A tyrosine sits in the middle of this site, on a helical surface with nonpolar side chains beside it and charged ones around the rim. It belongs to our target, tetratricopeptide repeat domain 32 from Boreoeutheria.

Here is the target: MEGQQGQESHATLALAHAHFKKGEYTEAEAQYSVYIRQCAYLASFRANPGSKCSPEDLATAYNNRGQIKYFRVDFYEAMDDYTSAIEVQPNFEVPYYNRGLILYRLGYFDDALEDFKKVLDINPGFQDAALSLKQTILDKEEKQRRNIENNY

And here is our starting minibinder, 79 residues long: MSEEQAVKLFKRVLSEEKRRKLAEEIRKKFPGKKEVTIEQFGEVAKKLLSEDELEKIVVLFVRKEEEDGKIDIETIEKN

The predicted pose of the binder on its target:
């Protein structure tokens, strides 16, 4: 039996999605990680003809694994996955939104604003990003006001 | 994928020392080349990079496969 990992990346991804949908996050994360490694080997070795990972599927895998890490409060590891999703599919708005949420919670308001603006550039109907953008502007302004008061 | 985007990816994933060593080893194995294929890159990278590093560099492989399938050696070590 040759290269089972290299031949069935689509089956791995489908299994990861099924676990994710059921809230089985440990299993979903493991399968997304297997899928991503399969994509690396397929592209790197060309040993498994007929198999390939689309940018869309790879971006989704990174984004969803990032969300699992986010639920676990592994914020920097989640942002790494969101950044990888963005790098493979730059016009996919969801990981910009998800990274923006982390940046906002960490107090990096300018970086969060940049990500939320990018979401709305791609998808103007993304209501949650519009709300998050507004809240980030308000919180940035409040932080600036407090800084001025404290320097008096 | 622009050169700037590729440089940012390499800098996010790999230390400066690892980028320099990777470029050096690629030049040793494929002398006189300015670019290498994804397969040639992978032959060297598998020996030098951790599983975590290889996993993150897959973005490069997928993006380059959609273009010309070539990786510029100078991009690896550019600061």
């Amino acid at each position: 039996m040759e290269g089972q990992q290299g031949q069935e990346s689509h089956a791995t991804l489908a299994l990861a999605h099924a676990h994710f949908k059921k809230g089985e996050y440990t299993e979903a994360e493991a399968q997304y990680s297997v899928y991503i490694r399969q994509c690396a080997y397929l592209a790197s070795f060309r040993a498994n003809p007929g198999s390939k990972c689309s940018p869309e599927d790879l971006a989704t895998a990174y984004n969803n694994r990032g969300q699992i890490k986010y639920f676990r409060v592994d914020f920097y590891e989640a942002m790494d996955d969101y950044t990888s999703a963005i790098e493979v599919q730059p016009n996919f708005e969801v990981p910009y939104y998800n990274r923006g949420l982390i940046l906002y919670r960490l107090g990096y308001f300018d970086d969060a604003l940049e990500d939320f603006k990018k979401v709305l550039d791609i998808n103007p109907g993304f209501q949650d990003a519009a709300l998050s953008l507004k809240q980030t502007i308000l919180d940035k302004e409040e932080k600036q006001r407090r800084n001025i008061e404290n320097n008096y | 994928m622009s050169e700037e985007q590729a440089v940012k990816l390499f800098k996010r994933v790999l230390s400066e020392e690892k980028r320099r060593k990777l470029a050096e080893e690629i030049r040793k194995k494929f002398p006189g080349k300015k670019e290498v294929t994804i397969e040639q890159f992978g032959e060297v990278a598998k020996k030098l990079l951790s599983e975590d590093e290889l996993e993150k560099i897959v973005v490069l492989f997928v993006r380059k496969e959609e273009e010309d399938g070539k990786i510029d050696i100078e991009t690896i070590e550019k600061n």

Every structure and outcome we discuss is computed, and none is measured.

That tyrosine is target Y62, and the binder's fourth helix lies across it, with the first and third helices reaching the flanks. Each swap is made in the binder, and each design is built on and compared with the best design so far.

## Design 1: V62→L

We begin on the fourth helix, where binder V62 nestles against target P55, L58 and V88. With leucine, predicted binding is weaker, so valine stays. The complex cannot be placed reliably, and the pocket may lack room for the extra carbon.

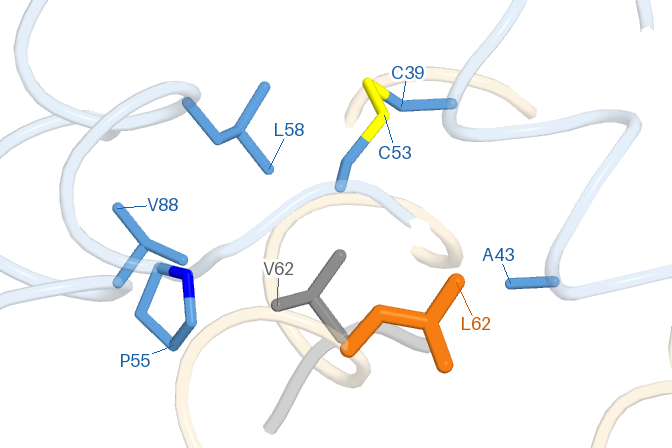
V62→L laid onto the earlier pose, with the old side chain gray, the new one orange, and target residues, including P55, L58 and V88, blue. Dashes in these pictures mark polar contacts in a single prediction; some don't hold up in repeat predictions, and the text doesn't count them.

## Design 2: K46→L + F61→M

Binder K46, on the third helix, touches target F45, while binder F61, on the fourth, touches target A43. Predicted binding is stronger, and we carry both swaps forward. Leucine covers target Y41, S44 and F45, methionine reaches target A43 and S44, and binder E39 picks up target R46. Better nonpolar packing is plausible, though neither swap can claim the credit alone.

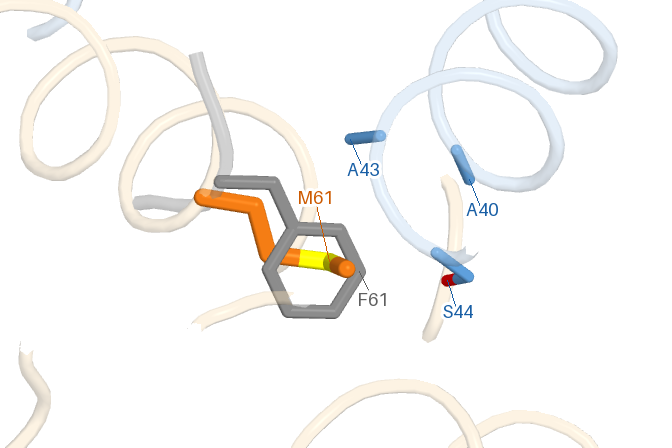
F61→M beside target A40, A43 and S44.

## Design 3: R12→Y + E39→D

From the first helix, binder R12 forms salt bridges with target D80 and E87, touches T83 and hydrogen-bonds to S84. Binder E39, on the third, lies against target F45 and R46. The pair weakens predicted binding and is dropped. Aspartate keeps its neighbours and adds target S44, but tyrosine finds no steady partner, so losing the arginine's network is the likelier cost.

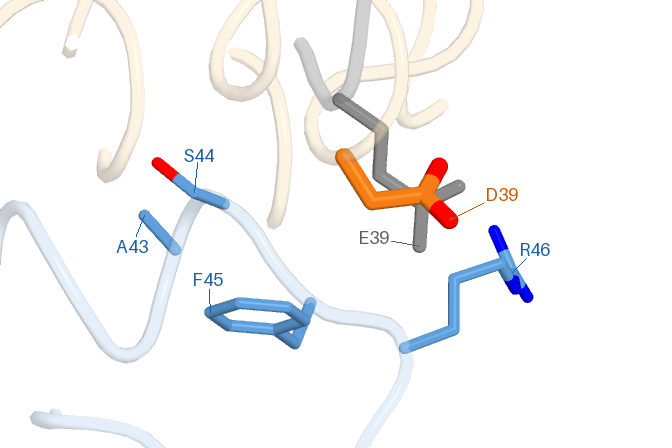
E39→D beside target S44, F45 and R46.

## Design 4: R12→E + L46→F

Binder R12 pairs with target D80 and E87, and binder L46 covers target Y41, S44 and F45. Predicted binding is far weaker, and we keep neither swap. No dependable pose emerges. Charge repulsion, an oversized ring or both could be responsible.

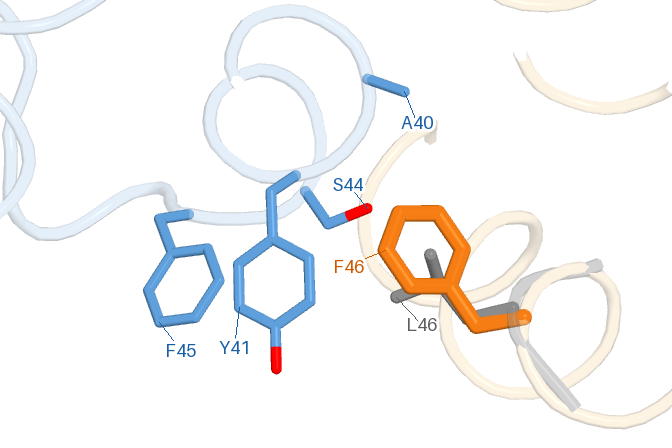
L46→F beside target Y41, S44 and F45.

## Design 5: E51→D

On the fourth helix, binder E51 makes a salt bridge with target R37. Predicted binding is about the same, and glutamate stays. Aspartate makes the same bridge, perhaps because the flexible arginine can meet either acid.

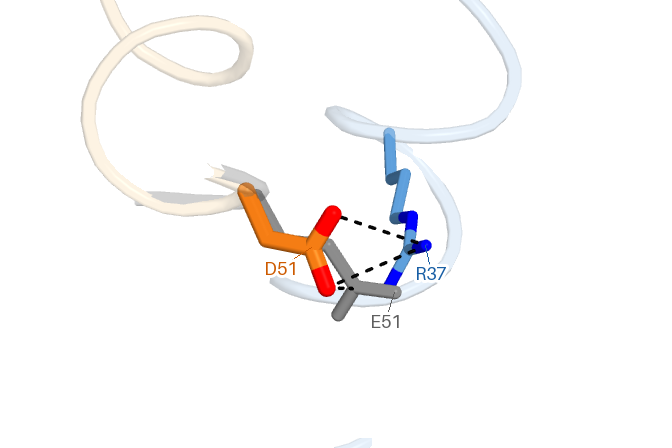
E51→D beside target R37.

## Design 6: L9→K + E39→Y

Binder L9, on the first helix, leans on target E87, and binder E39 on target F45 and R46. We get weaker predicted binding and set both swaps aside. Tyrosine spreads over target A43 through R46, but lysine holds nothing steadily, and binder R12 and K56 lose their bridges to target D80. Those losses may outweigh the added packing.

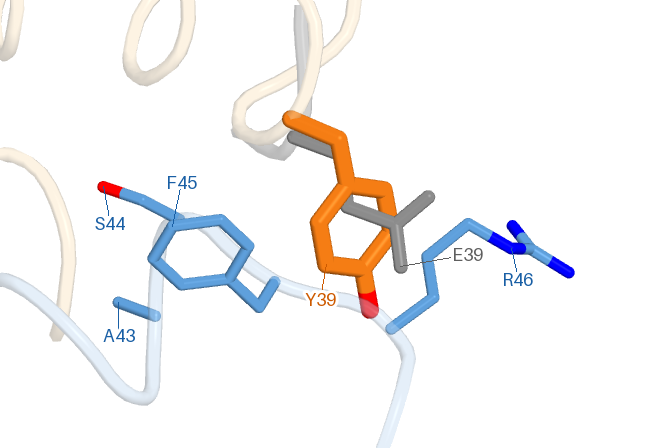
E39→Y beside target A43, S44, F45 and R46.

## Design 7: E39→I + V62→R

Binder E39 borders target F45 and R46, while binder V62 fills the pocket of target P55, L58 and V88. Predicted binding comes out far weaker, so neither swap survives. The pose is uncertain. A long, charged arginine probably suits that nonpolar pocket poorly, though the isoleucine may contribute.

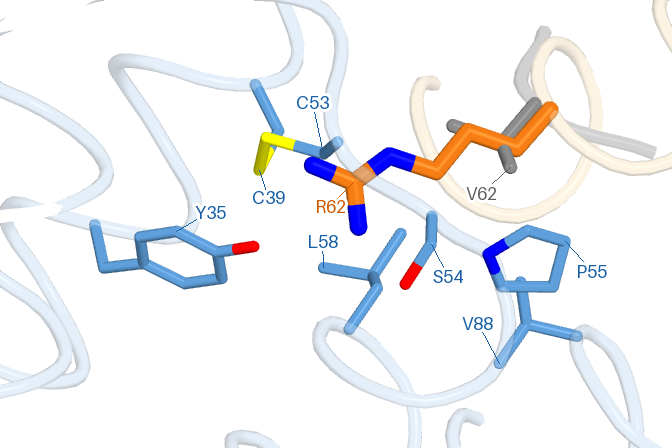
V62→R laid onto the earlier pose, near target P55, L58 and V88.

## Design 8: E51→M + M61→I

Binder E51 pairs with target R37, and binder M61 rests on target A43 and S44. The result is far weaker predicted binding, and we discard it. Without a trustworthy pose we can only infer: methionine cannot make the salt bridge, and branched isoleucine may fit badly where a flexible chain lay.

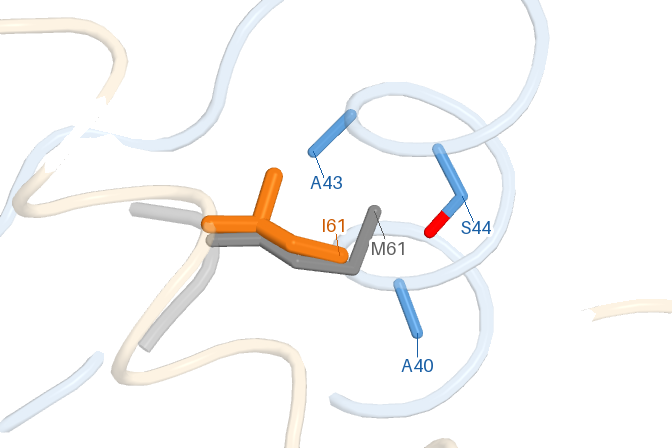
M61→I beside target A40, A43 and S44.

## Design 9: E39→R + K56→E

Both swaps reverse a charge. Binder E39 touches target F45 and R46, and binder K56, on the fourth helix, bridges to target D80. Predicted binding is much weaker, so the original charges stay. The binder has no reliable placement, possibly because each new side chain would face its own charge.

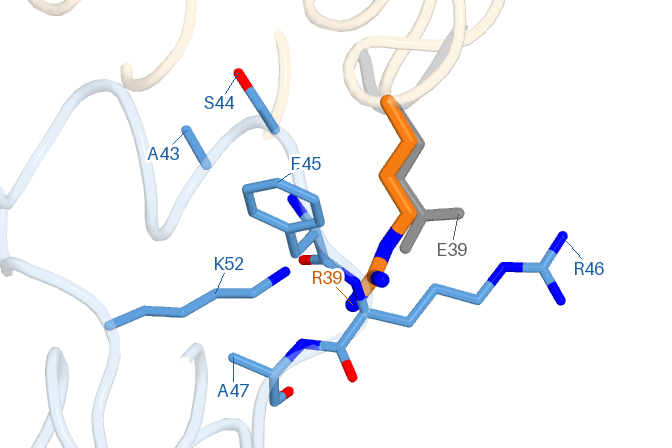
E39→R laid onto the earlier pose, near target F45, R46 and K52.

## Design 10: E39→D + V62→S

Again binder E39 starts beside target F45 and R46, and binder V62 against target P55, L58 and V88. This pair makes predicted binding far weaker and is dropped. The pose is unresolved. Since design 3 held a pose with the same aspartate, suspicion falls on serine, probably too small and polar for the pocket.

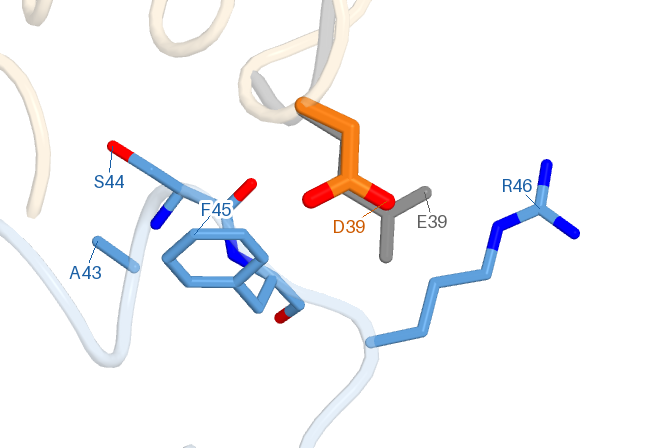
E39→D laid onto the earlier pose, near target S44, F45 and R46.

## Design 11: E51→Q + R63→W

Binder E51 bridges to target R37. Further along that helix, binder R63 hydrogen-bonds to the backbone of target E87 and touches V88 and P90. Far weaker predicted binding rules the pair out. No convincing complex appears, and a lost salt bridge, a lost hydrogen bond or tryptophan's bulk could each matter.

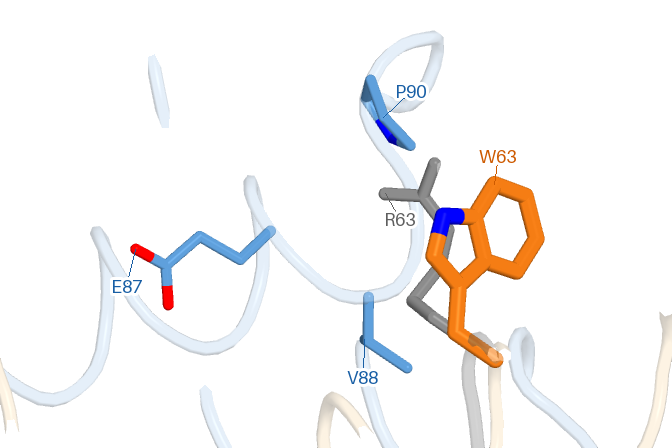
R63→W beside target E87, V88 and P90.

## Design 12: I38→P + E65→Q

Binder I38, on the third helix, touches target A43, and binder E65, on the fourth, pairs with target K52. Predicted binding is far stronger, making this the best design so far. Glutamine lies against target A43 and hydrogen-bonds to its backbone, proline only grazes that alanine, and binder M61 leaves target S44. Perhaps proline makes room for glutamine, but we cannot separate their effects.

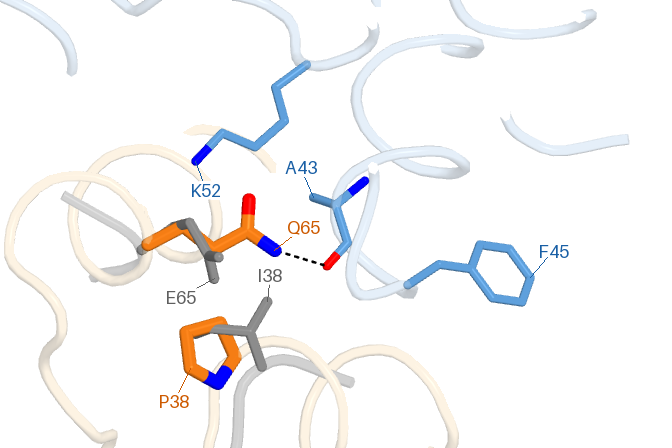
I38→P + E65→Q beside target A43, F45 and K52.

## Design 13: M61→V

Binder M61 now rests on target A43 alone. Valine weakens predicted binding, so methionine stays. The alanine contact survives and binder L46 gains target Y41, but binder E39 loses target S44 and F45. Like isoleucine earlier, valine branches near the backbone, which may suit this helical position poorly.

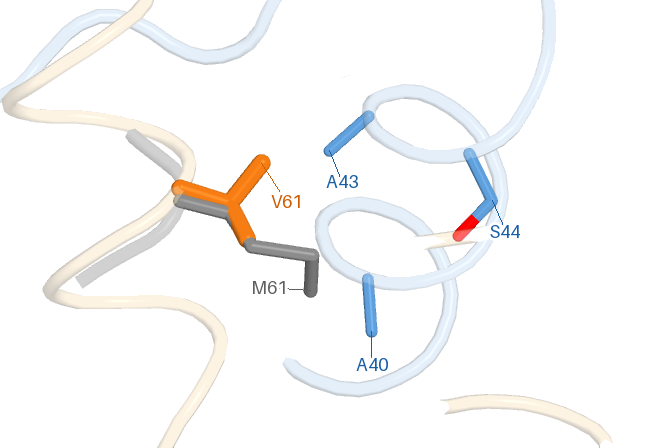
M61→V beside target A40, A43 and S44.

## Design 14: L9→K + V58→M

Binder L9 touches target E87, while binder V58, on the fourth helix, tucks against target C39, A40 and L58. Here predicted binding is far weaker, and neither swap is kept. The model offers no firm pose. Methionine may overfill a tight space, although the lysine also appeared in a design predicted to be weaker.

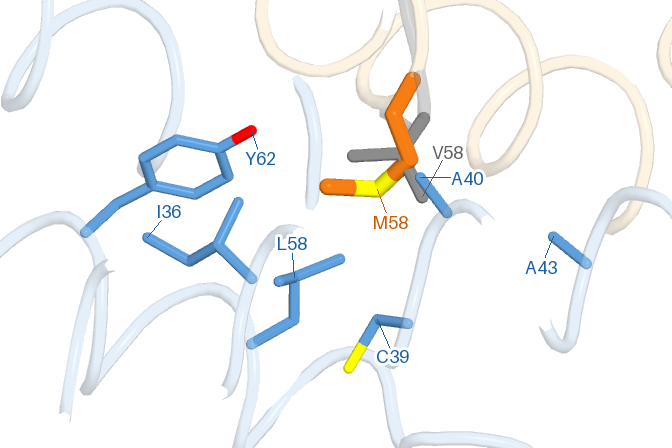
V58→M beside target C39, A40, L58 and Y62.

## Design 15: V59→P

Within the fourth helix, binder V59 meets our central tyrosine, target Y62, along with S84, E87 and V88. Proline strengthens predicted binding and joins the best design so far. It keeps the same neighbours, while binder E55 gains packing against target R37 and binder V58 loses target C39. Proline usually disturbs helices, but here its compact ring may subtly improve how this one sits.

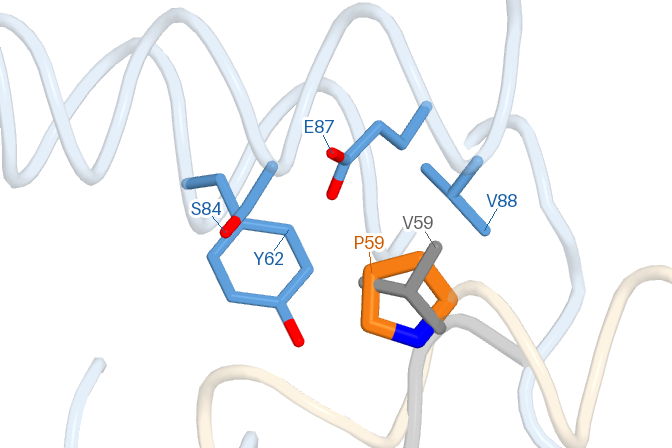
V59→P beside target Y62, S84, E87 and V88.

## Design 16: S2→T + L9→F

Binder S2 lies in a loop with no steady target contact, and binder L9 touches target E87. Predicted binding turns weaker, and we leave both swaps behind. Threonine remains unengaged and phenylalanine still touches target E87, but binder R12 loses its bonds to target D80 and S84. The ring may be displacing that arginine.

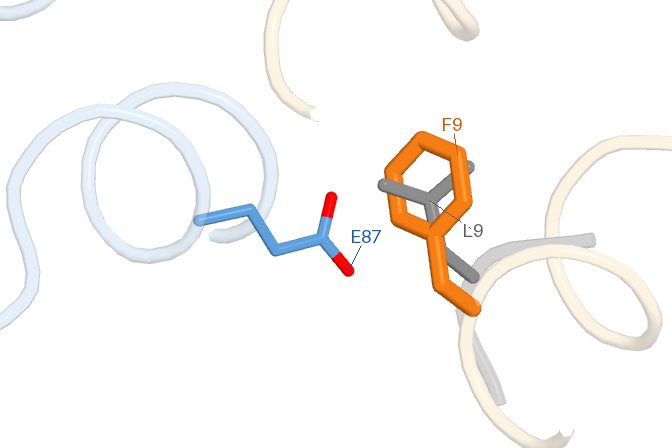
L9→F beside target E87.

## Design 17: R12→E

Now we change binder R12 alone, with its links to target D80, T83, S84 and E87. Predicted binding is far weaker, so arginine stays. Glutamate makes no lasting contact, and binder E39 also loses its bridge to target R46. This acidic patch appears to want a positive partner, which fits the earlier tyrosine result too.

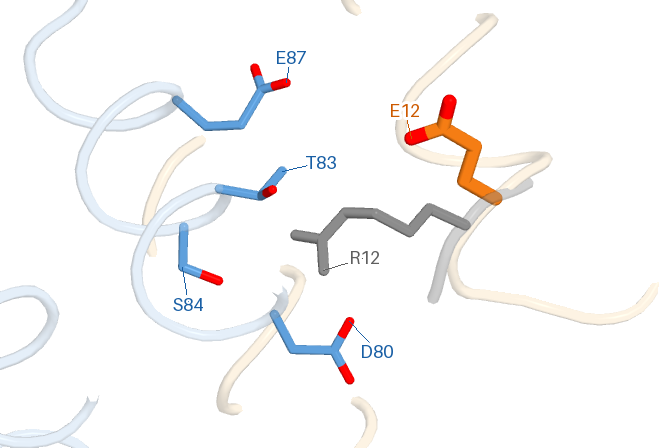
R12→E beside target D80, T83, S84 and E87.

## Design 18: E55→D

Binder E55 touches target I36, bridges to R37 and R65, and shares a backbone hydrogen bond with target Y62. Predicted binding hardly changes, and we retain glutamate. Aspartate holds target R65 and Y62, gives up I36 and R37, and approaches the like-charged D81. The contacts don't explain why this costs so little.

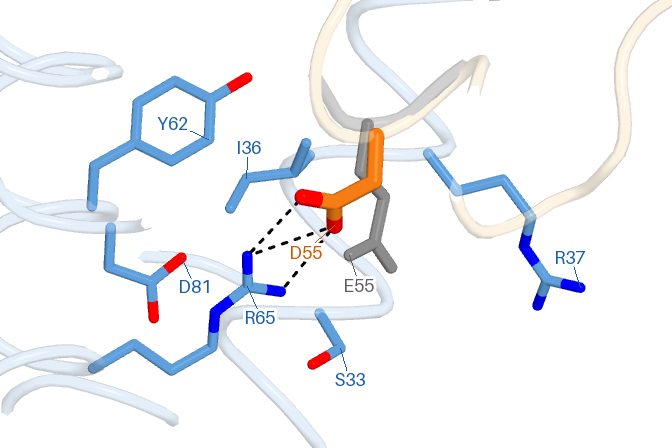
E55→D beside target R37, Y62, R65 and D81.

## Design 19: L9→R

Binder L9 rests against target E87. With arginine, predicted binding is far weaker, and leucine stays. A new salt bridge to target E87 does form, but binder V62 loses target P55. Perhaps the binder shifts, loosening the valine in its pocket.

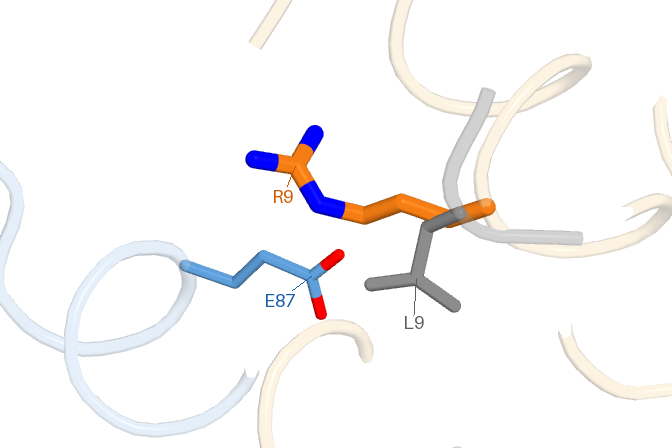
L9→R beside target E87.

## What this target wants

The best overall is design 15, carrying I38→P + K46→L + V59→P + F61→M + E65→Q. Its interface is confidently modelled, and its predicted binding is far stronger than the starting design's.

Here is its sequence: MSEEQAVKLFKRVLSEEKRRKLAEEIRKKFPGKKEVTPEQFGEVALKLLSEDELEKIVPLMVRKQEEDGKIDIETIEKN

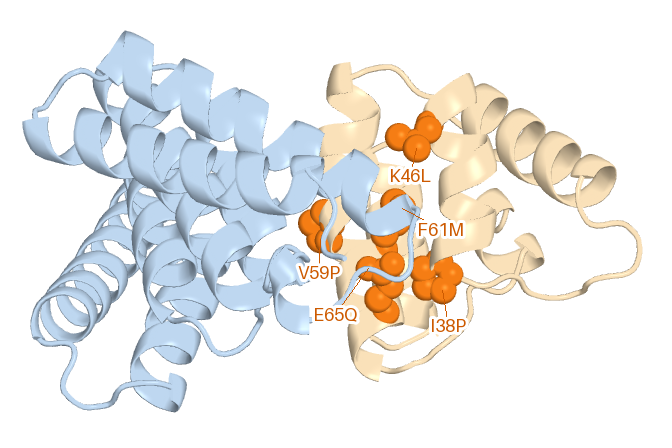
The whole final complex, target pale blue and binder pale orange, with side chains that differ from the start as orange spheres.

The predictions favor compact nonpolar side chains at the centre: binder V58, P59 and V62, over target A40, P55, L58, Y62 and V88. Along the target's stretch from Y41 to F45, they favor binder L46 with flexible M61, and P38 with backbone-bonding Q65, each introduced only as a pair.

Around the rim they favor complementary charge. The clearest case is binder R12 against target D80 and E87. Binder K56 faces target D80, binder E39 faces target R46, and binder E51 and E55 face target arginines, with aspartate tolerated at either 51 or 55.

They argue against reversing the rim's charges, enlarging binder V62 or making it polar, and placing an early-branching side chain at binder position 61. They also favor keeping binder L9, where arginine adds a salt bridge yet leaves predicted binding far weaker.